# Nanobody substitutions against an FCB-group HTH-type transcriptional regulator

Target, an HTH-type transcriptional regulator from the FCB group: MELQAAKQKFIQSWGALGSSWGINRTMAQIHALLLVAPDPLSADEIMEELQISRGNANMNIRALIDWGLLFKTLKTGDRKEYFIAEKDMWEVMKCIITQRKKRELEPMLKVLDEISAVDGNAPEDQEFEKVIQDIKLFSSKADASLDTLLKADSNWFIGTFLKMIR

Starting nanobody, numbered sequentially rather than by an antibody scheme: QVQLVETGGGLVQAGGSLRLSCAASGNISKFFTMGWYRQAPGKQRELVAAIIQPSYLDYADSVQGRFTISRDNAKNAVYLQMNSLTPEDTAVYFCNARRRAEGQPGKVEEYWGQGTQVTVSS

Predicted complex (target, then binder):
Amino acid sequence: MELQAAKQKFIQSWGALGSSWGINRTMAQIHALLLVAPDPLSADEIMEELQISRGNANMNIRALIDWGLLFKTLKTGDRKEYFIAEKDMWEVMKCIITQRKKRELEPMLKVLDEISAVDGNAPEDQEFEKVIQDIKLFSSKADASLDTLLKADSNWFIGTFLKMIR
Amino acid sequence: QVQLVETGGGLVQAGGSLRLSCAASGNISKFFTMGWYRQAPGKQRELVAAIIQPSYLDYADSVQGRFTISRDNAKNAVYLQMNSLTPEDTAVYFCNARRRAEGQPGKVEEYWGQGTQVTVSS
Repeated sequence: MELQAAKQKFIQSWGALGSSWGINRTMAQIHALLLVAPDPLSADEIMEELQISRGNANMNIRALIDWGLLFKTLKTGDRKEYFIAEKDMWEVMKCIITQRKKRELEPMLKVLDEISAVDGNAPEDQEFEKVIQDIKLFSSKADASLDTLLKADSNWFIGTFLKMIR
Repeated sequence: QVQLVETGGGLVQAGGSLRLSCAASGNISKFFTMGWYRQAPGKQRELVAAIIQPSYLDYADSVQGRFTISRDNAKNAVYLQMNSLTPEDTAVYFCNARRRAEGQPGKVEEYWGQGTQVTVSS
């Protein structure tokens, strides 16, 4: 397969995968473009390659920077901002997990904690409290497990994975 | 925290060559940008040459073809080979490196060396 054709297929597939997970399709496509780019790209170059508006590009570039998936850089003799992607896939995975934890799991834990005790002792009150406490316990253990994963470095993970395969 | 130490500066005649070295106290393979800035008396610090991961090389127009940046990951060092030097190249040269802050998505850590003087006499 020729490189340009493979690159476009990757960008489209990465975008589709992001959409399936509820991630902005354009955000995922910009991420894919910069993952495979050998050079830093400006917002204008991103707009041209993906055929998107400046507003759409700027919004999604900002989101990718907030996630830690893109970084700003400068080039000599140029006043434009340029962007590069984090190329270490272990760090990419950790950035994605961090954002999902922060945006989805942590707010759920706050709601569960807030509603975890109700007034009254009727069977309905007791069943509600029990179910919420069970959900909270499970969700809190999931959150702690993700914290442990985020603390692992790539050398430990790769070493452990290689032992599992062998 | 990474420390950057420049060496190799000094006095050289116009048309001569110098090789600057920037030794890092930590693993340089984790930096997404490593480069050289210079600051002449009374002027703003300017980016002269950079390596941007994975392999993109960027040079200021004023040094293109005369200066070569390289890195050696095994030695944790970045080099600037400066050829065909002119008095306009006289400046303090600074090593710079940037990496992501661990555990802080989107935050960048930037490190600077102390600088090394390069003086090109006519």

All structures and binding effects here are computed predictions, not measurements.

## Variant 1

Nanobody Ile52 packs against target Pro40 and Ile84, while its CDR2 neighbor Asp58 rests on target Lys75 and hydrogen-bonds to Thr76. What do I52E and D58Q do?

Prediction: The pair is strongly deleterious, with no reliable pose, so the starting design remains the baseline. Placing a charge against nonpolar side chains and removing one beside a lysine could both be costly.

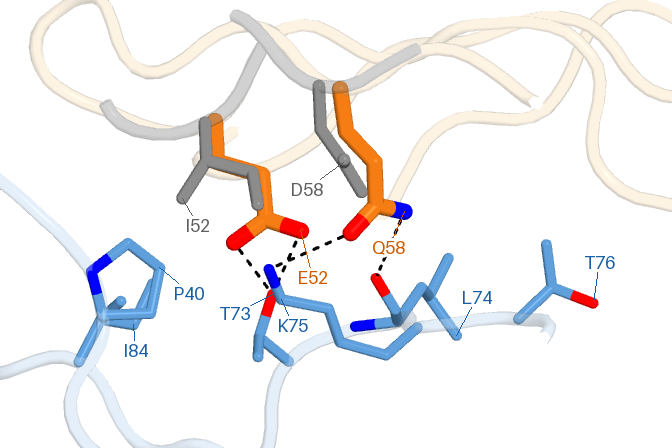
D58Q and I52E near target Pro40, Lys75, Thr76 and Ile84, with old side chains gray, new ones orange and target residues blue. Each close-up shows one of several predicted models, with close polar atoms joined by dashes; only those that persist from model to model count as bonds in the text.

## Variant 2

Nanobody Thr33, in CDR1, grazes target Thr73, and Asp58 bonds to Thr76. How do T33S and D58N fare?

Prediction: This variant binds far worse and has no dependable pose. Asparagine keeps aspartate's shape, so the lost charge may matter, though T33S could share the blame.

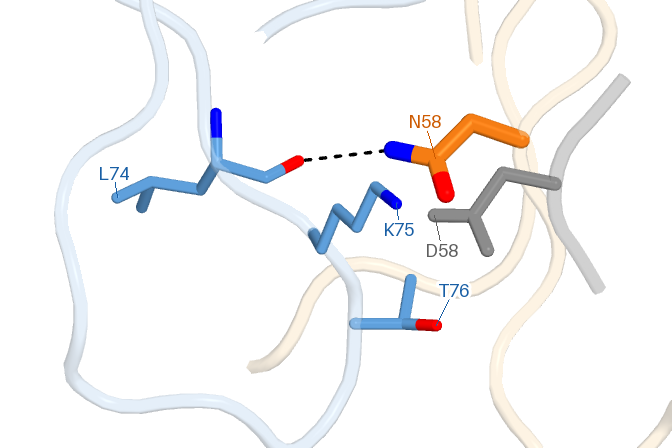
D58N beside target Leu74, Lys75 and Thr76.

## Variant 3

Nanobody Tyr56 lies against target Asp39, Pro40 and Lys75, and the Tyr59 backbone bonds to Thr76. In CDR3, Arg100 touches target Phe71 and forms salt bridges with Glu86 and Glu91. What follows from Y56R, Y59R and R100F?

Prediction: The set is highly deleterious, leaving the pose uncertain. It removes both an aromatic contact surface and the partner for the glutamates, and either loss could contribute.

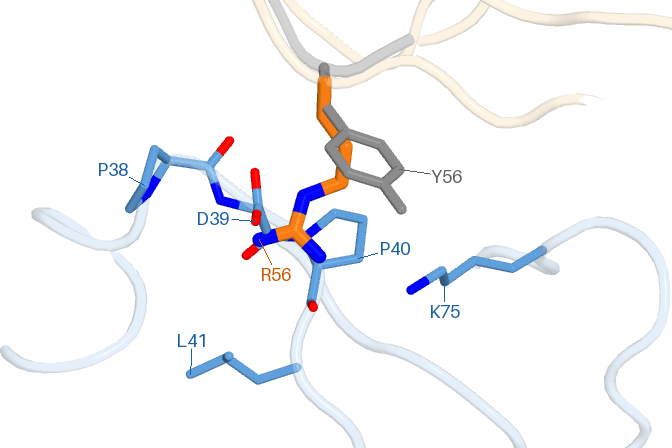
Y56R, overlaid on the earlier pose, near target Asp39, Pro40 and Lys75.

## Variant 4

What about Y59K, R98S and P105H? Nanobody Tyr59 holds target Thr76 through its backbone, while in CDR3 Arg98 brushes target Thr73 and Pro105 sits on helical Cys95 and Thr98.

Prediction: Binding is worse, and no trustworthy pose emerges. A larger, polar histidine may fit the helix less well than compact proline.

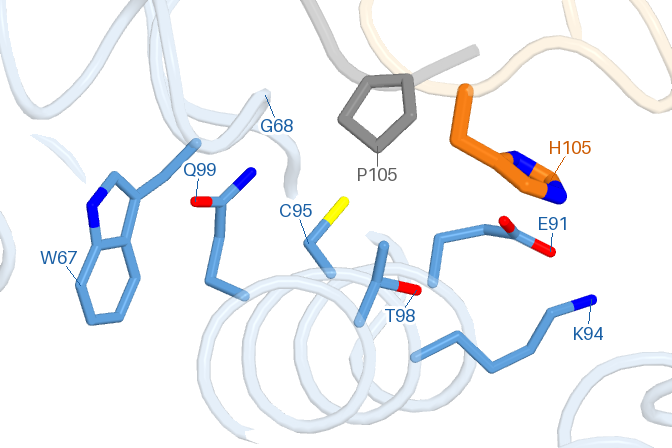
P105H, overlaid on the earlier pose, near target Cys95 and Thr98.

## Variant 5

Nanobody Phe32, in CDR1, packs against target Phe71 and Ile84. What happens when F32R joins Y59H and P105T, at the Thr76 and helix contacts?

Prediction: The combination is severely deleterious and yields no settled pose. Charged arginine is plausibly a poor match for that hydrophobic patch.

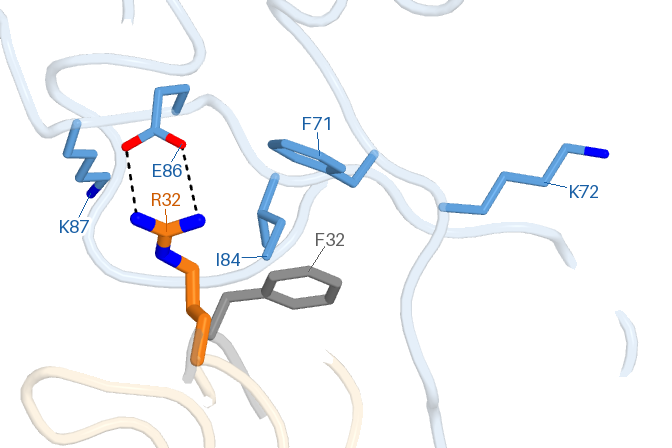
F32R near target Phe71 and Ile84.

## Variant 6

Nanobody Ile52 and Asp58 engage the target's Pro40, Ile84 and Thr76, while Pro54 skims its Pro38 and Lys87, and Arg98 its Thr73. How do I52W, P54I, D58T and R98I perform?

Prediction: They bind much worse, without a credible pose. Tryptophan may crowd the space isoleucine fills, and threonine lacks aspartate's charge.

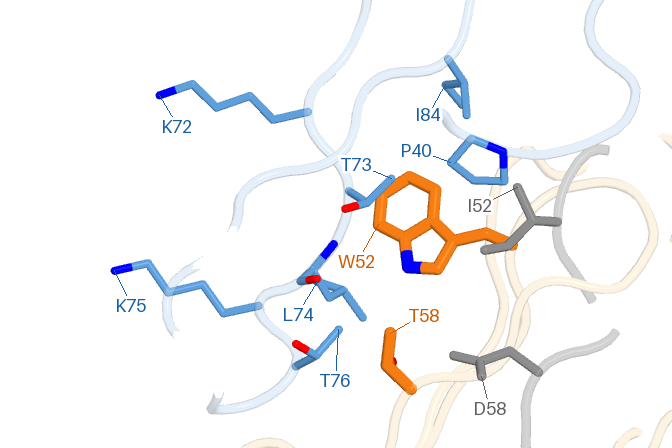
I52W and D58T near target Pro40, Lys75, Thr76 and Ile84.

## Variant 7

Nanobody Asp58 and Tyr59 both hydrogen-bond to target Thr76. What is the effect of D58E with Y59N?

Prediction: The effect is deleterious, and the pose is unresolved. Glutamate retains the charge, suggesting that side-chain length also matters, although Y59N is not separately tested.

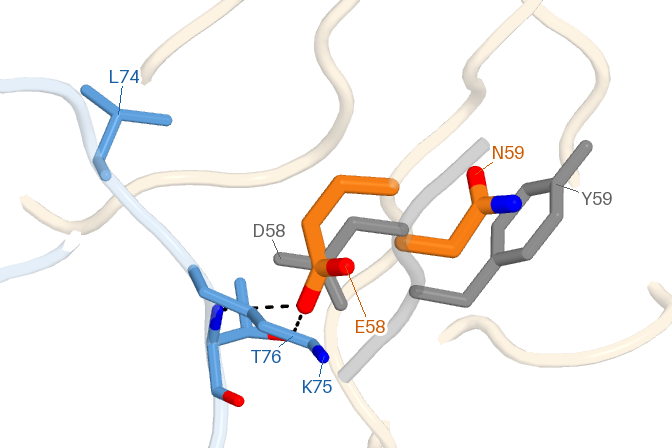
D58E and Y59N beside target Lys75 and Thr76.

## Variant 8

Nanobody Lys30 has no stable target contact, Tyr59 bonds to target Thr76, and Gly106 just reaches Ile65 and Gly68. What do K30R, Y59R and G106Y bring?

Prediction: The variant binds worse. Arg59 keeps the backbone bond and Tyr106 meets target Thr98, but Arg30 approaches the like-charged target Lys94. Nanobody Tyr56 also loses target Lys75, and Ile52 loses Pro40, which probably outweighs the gains.

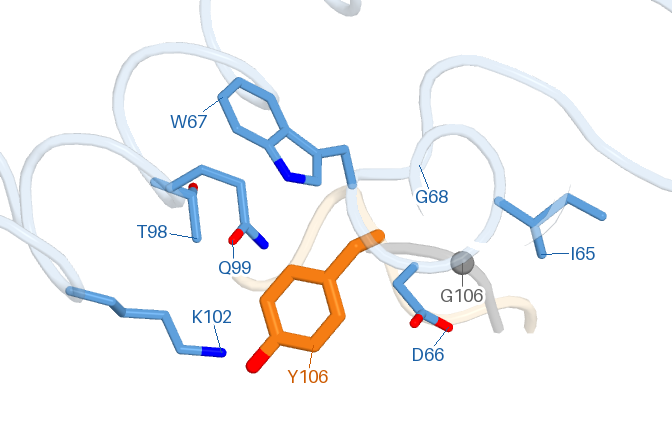
G106Y near target Ile65, Gly68 and Thr98.

## Variant 9

Nanobody Phe32 and Arg100 both touch target Phe71, and the arginine pairs with Glu86 and Glu91. How do F32Y and R100Q compare?

Prediction: The pair is beneficial and becomes the baseline. Tyr32 preserves the aromatic packing, and Gln100 lies against target Gly68 and Phe71. Nanobody Lys30 now pairs with target Glu91, Ile52 reaches Thr73 and Pro54 meets Lys87, perhaps offsetting the arginine's lost salt bridges.

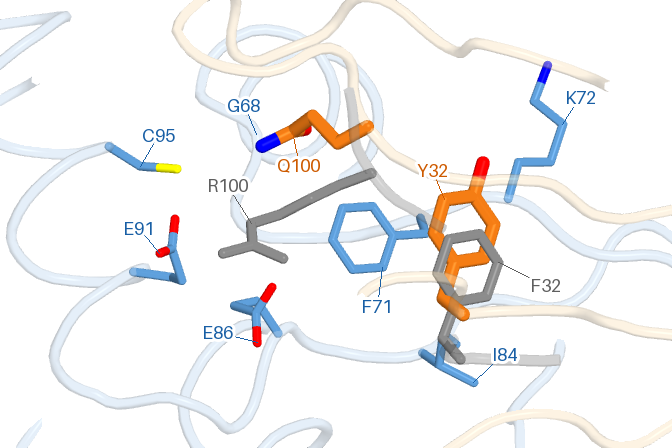
R100Q and F32Y near target Gly68, Phe71, Ile84 and Glu91.

## Variant 10

Nanobody Tyr56, Asp58 and Tyr59 grip the target's Lys75–Thr76 loop, while Gln100 contacts its Gly68 and Phe71. What comes of Y56H, D58W, Y59Q and Q100L?

Prediction: Binding is far worse, with no convincing pose. Changing so much of CDR2 probably disrupts its hydrogen bonds to the loop.

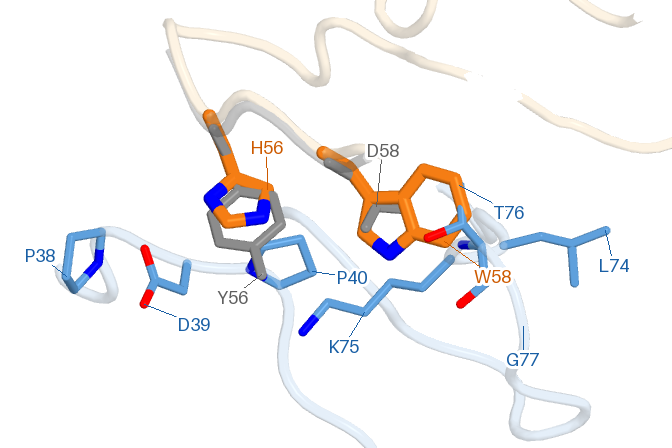
Y56H and D58W, overlaid on the earlier pose, near target Pro40, Lys75 and Thr76.

## Variant 11

Nanobody Pro54 rests on target Lys87, Asp58 and Tyr59 hold Thr76, and Arg98 grazes Lys72 and Leu74. How do P54A, D58S, Y59F and R98F do?

Prediction: They are strongly deleterious, and no pose is secure. Losing Asp58 is a recurring suspect, but the cause is not isolated.

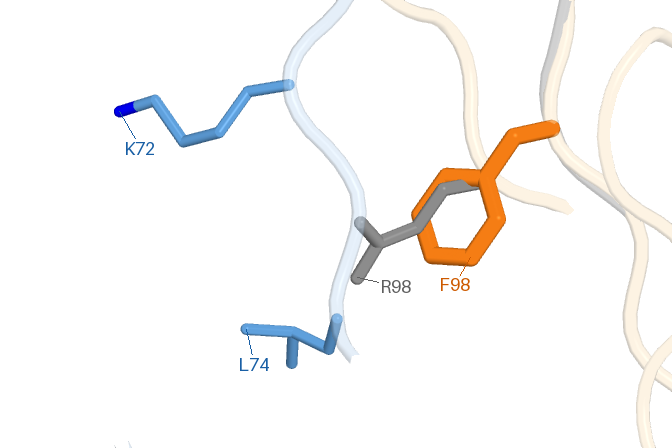
R98F, overlaid on the earlier pose, near target Lys72 and Leu74.

## Variant 12

Nanobody Thr33 now hydrogen-bonds to target Thr73, Tyr59 bonds to Thr76, and Gln100 touches Gly68 and Phe71. What results from T33Q, Y59L and Q100P?

Prediction: This variant binds better and is carried forward. The longer Gln33 bonds to the backbone of target Leu74, while Pro100 stays on Phe71. Leu59 keeps the Thr76 bond, which needs only its main chain. Added packing, of nanobody Tyr32 on target Thr73 and framework Leu47 on Leu74, may also help.

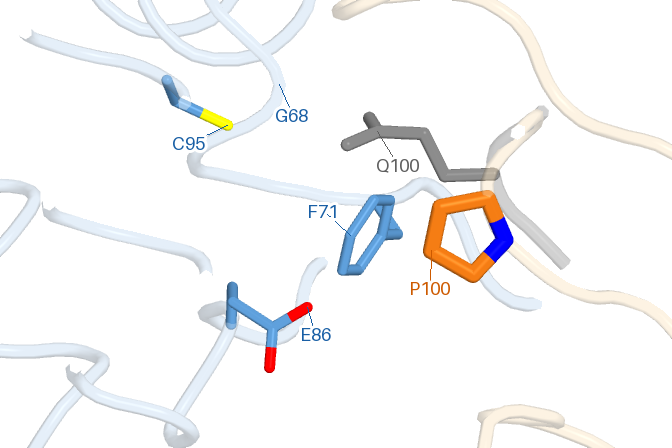
Q100P near target Gly68 and Phe71.

## Variant 13

Nanobody Arg98 now packs against target Leu74 and Pro100 against Phe71, while Gly106 skirts Ile65 through Gly68. What do R98I, P100R and G106H change?

Prediction: The set is deleterious, so variant 12 stays the baseline. Arg100 regains the target's Glu86 and Glu91, and His106 touches its Asp66. However, nanobody Ile98, Gln33 and Leu47 all lose target Leu74, which may cost more than the salt bridges return.

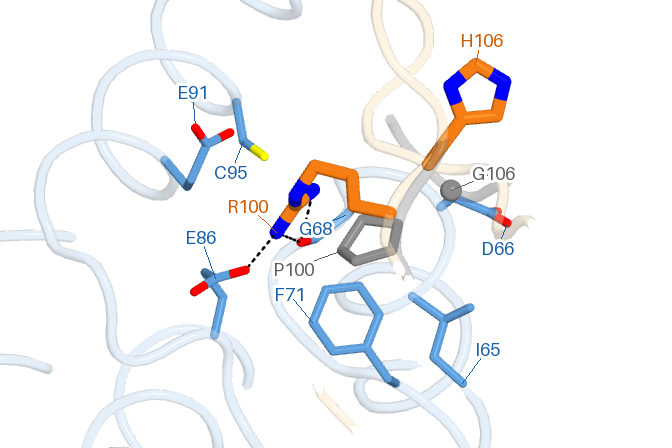
P100R and G106H near target Asp66, Phe71, Glu86 and Glu91.

## Variant 14

Nanobody Tyr32, Ile52 and Pro100 together cover target Pro40, Phe71, Thr73 and Ile84, and Leu59 bonds to Thr76. How do Y32R, I52G, L59W and P100A fare?

Prediction: The variant binds far worse and lacks a reliable pose. Stripping nonpolar bulk from this patch while adding a charge is a likely cause.

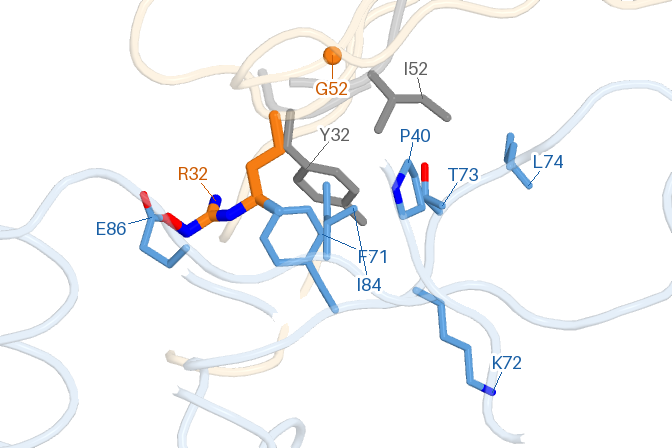
Y32R and I52G near target Pro40, Phe71, Thr73 and Ile84.

## Variant 15

Nanobody Tyr56 spans target Asp39, Pro40 and Lys75, Arg98 touches Leu74, and Gly106 lies lightly by Gly68. What follows from Y56S, R98Q and G106S?

Prediction: The effect is highly deleterious, and the pose shifts. Ser56 hydrogen-bonds to target Asp39, Gln98 to Leu74 and Ser106 to Lys72. These bonds apparently cannot replace the packing lost from the tyrosine ring and from nanobody Leu47 and Ile52.

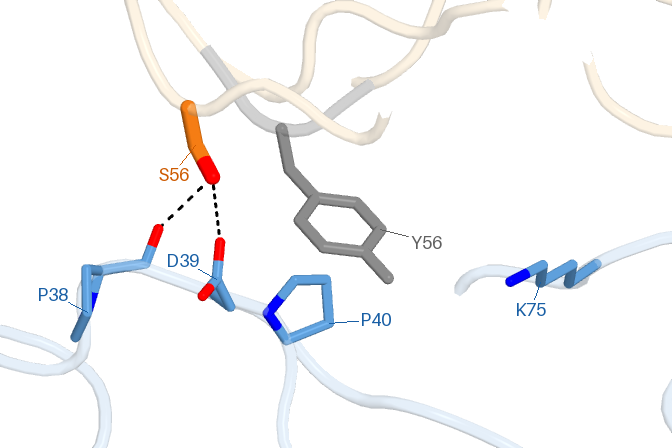
Y56S near target Asp39, Pro40 and Lys75.

## Variant 16

Nanobody Tyr32 covers target Phe71, Thr73 and Ile84, while Asp58 and Leu59 bond to Thr76. What about Y32W, D58Y and L59S?

Prediction: Binding is much worse. Trp32 extends to target Lys72 and Tyr58 packs on Leu74 and Thr76, but positions 58 and 59 lose their hydrogen bonds. Nanobody Tyr56 also releases target Lys75, which now lies near the like-charged nanobody Arg98. Extra aromatic surface seems a poor exchange for those polar contacts.

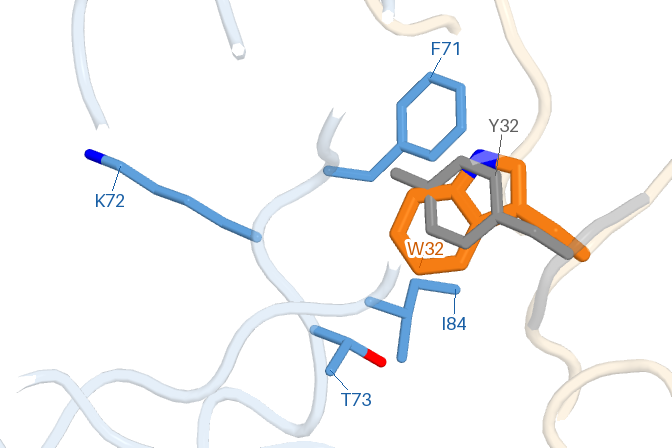
Y32W near target Phe71, Lys72, Thr73 and Ile84.

## Variant 17

Nanobody Gln53 grazes target Ile84, Ser55 has no stable contact, Arg98 rests on Leu74 and Pro100 on Phe71. How do Q53G, S55R, R98Y and P100R perform?

Prediction: The set is beneficial and becomes the baseline. Gly53, Arg55 and Tyr98 only brush the target. Arg100 pairs with target Glu86 and Glu91 and bonds to the Gly68 backbone, while nanobody Val108 gains Phe71 and Lys30 gives up Glu91. Unlike in variant 13, the returning arginine coexists with Gln33's bond to target Leu74, which may explain the different result.

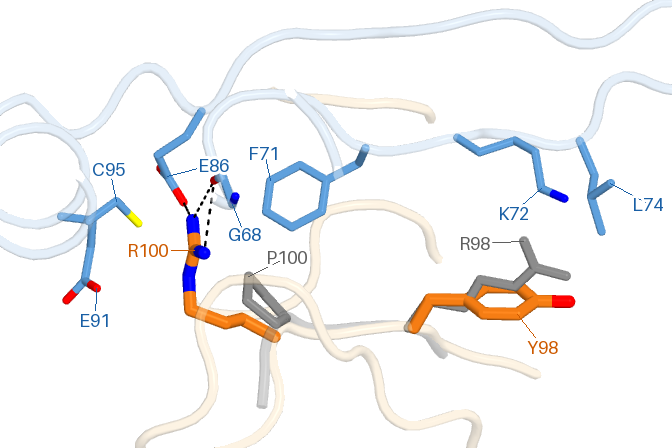
P100R and R98Y near target Gly68, Phe71, Leu74, Glu86 and Glu91.

## The final design

Variant 17 is the best overall, with a confidently modelled interface, and is predicted to bind far better than the start. It carries F32Y, T33Q, Q53G, S55R, Y59L and R98Y.

Final sequence: QVQLVETGGGLVQAGGSLRLSCAASGNISKFYQMGWYRQAPGKQRELVAAIIGPRYLDLADSVQGRFTISRDNAKNAVYLQMNSLTPEDTAVYFCNAYRRAEGQPGKVEEYWGQGTQVTVSS

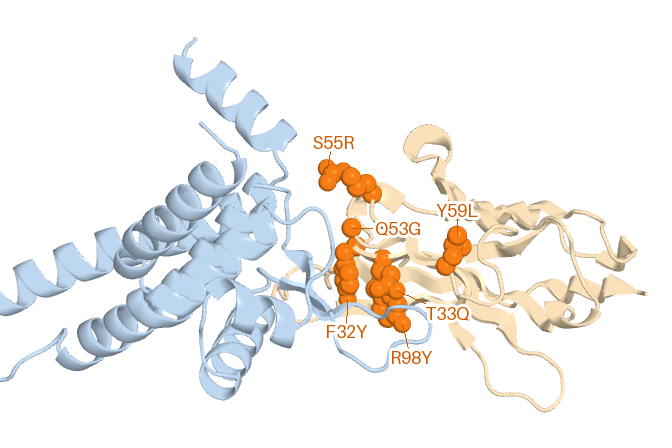
The final complex, with the target pale blue, the nanobody pale orange and side chains that differ from the start as orange spheres.

## What does this target want from a binder?

The predictions favor nonpolar cover for target Phe71, Ile84 and Pro40, supplied by tyrosine or phenylalanine at nanobody position 32 and isoleucine at 52. At the target's Lys75–Thr76 loop they favor Tyr56 and Asp58; every variant replacing either is predicted to bind worse. Position 59 contributes through its backbone and accepts leucine.

Gln33 suits the backbone of target Leu74, and Pro105 fits its Cys95 and Thr98. Arg100 complements target Glu86 and Glu91, although glutamine and proline there also appear in improved designs.

The predictions disfavor charges on the hydrophobic patch, positive residues close to target lysines, and new contacts gained at the expense of the Leu74–Thr76 stretch. Because substitutions always come in groups, these position-by-position preferences remain inferences.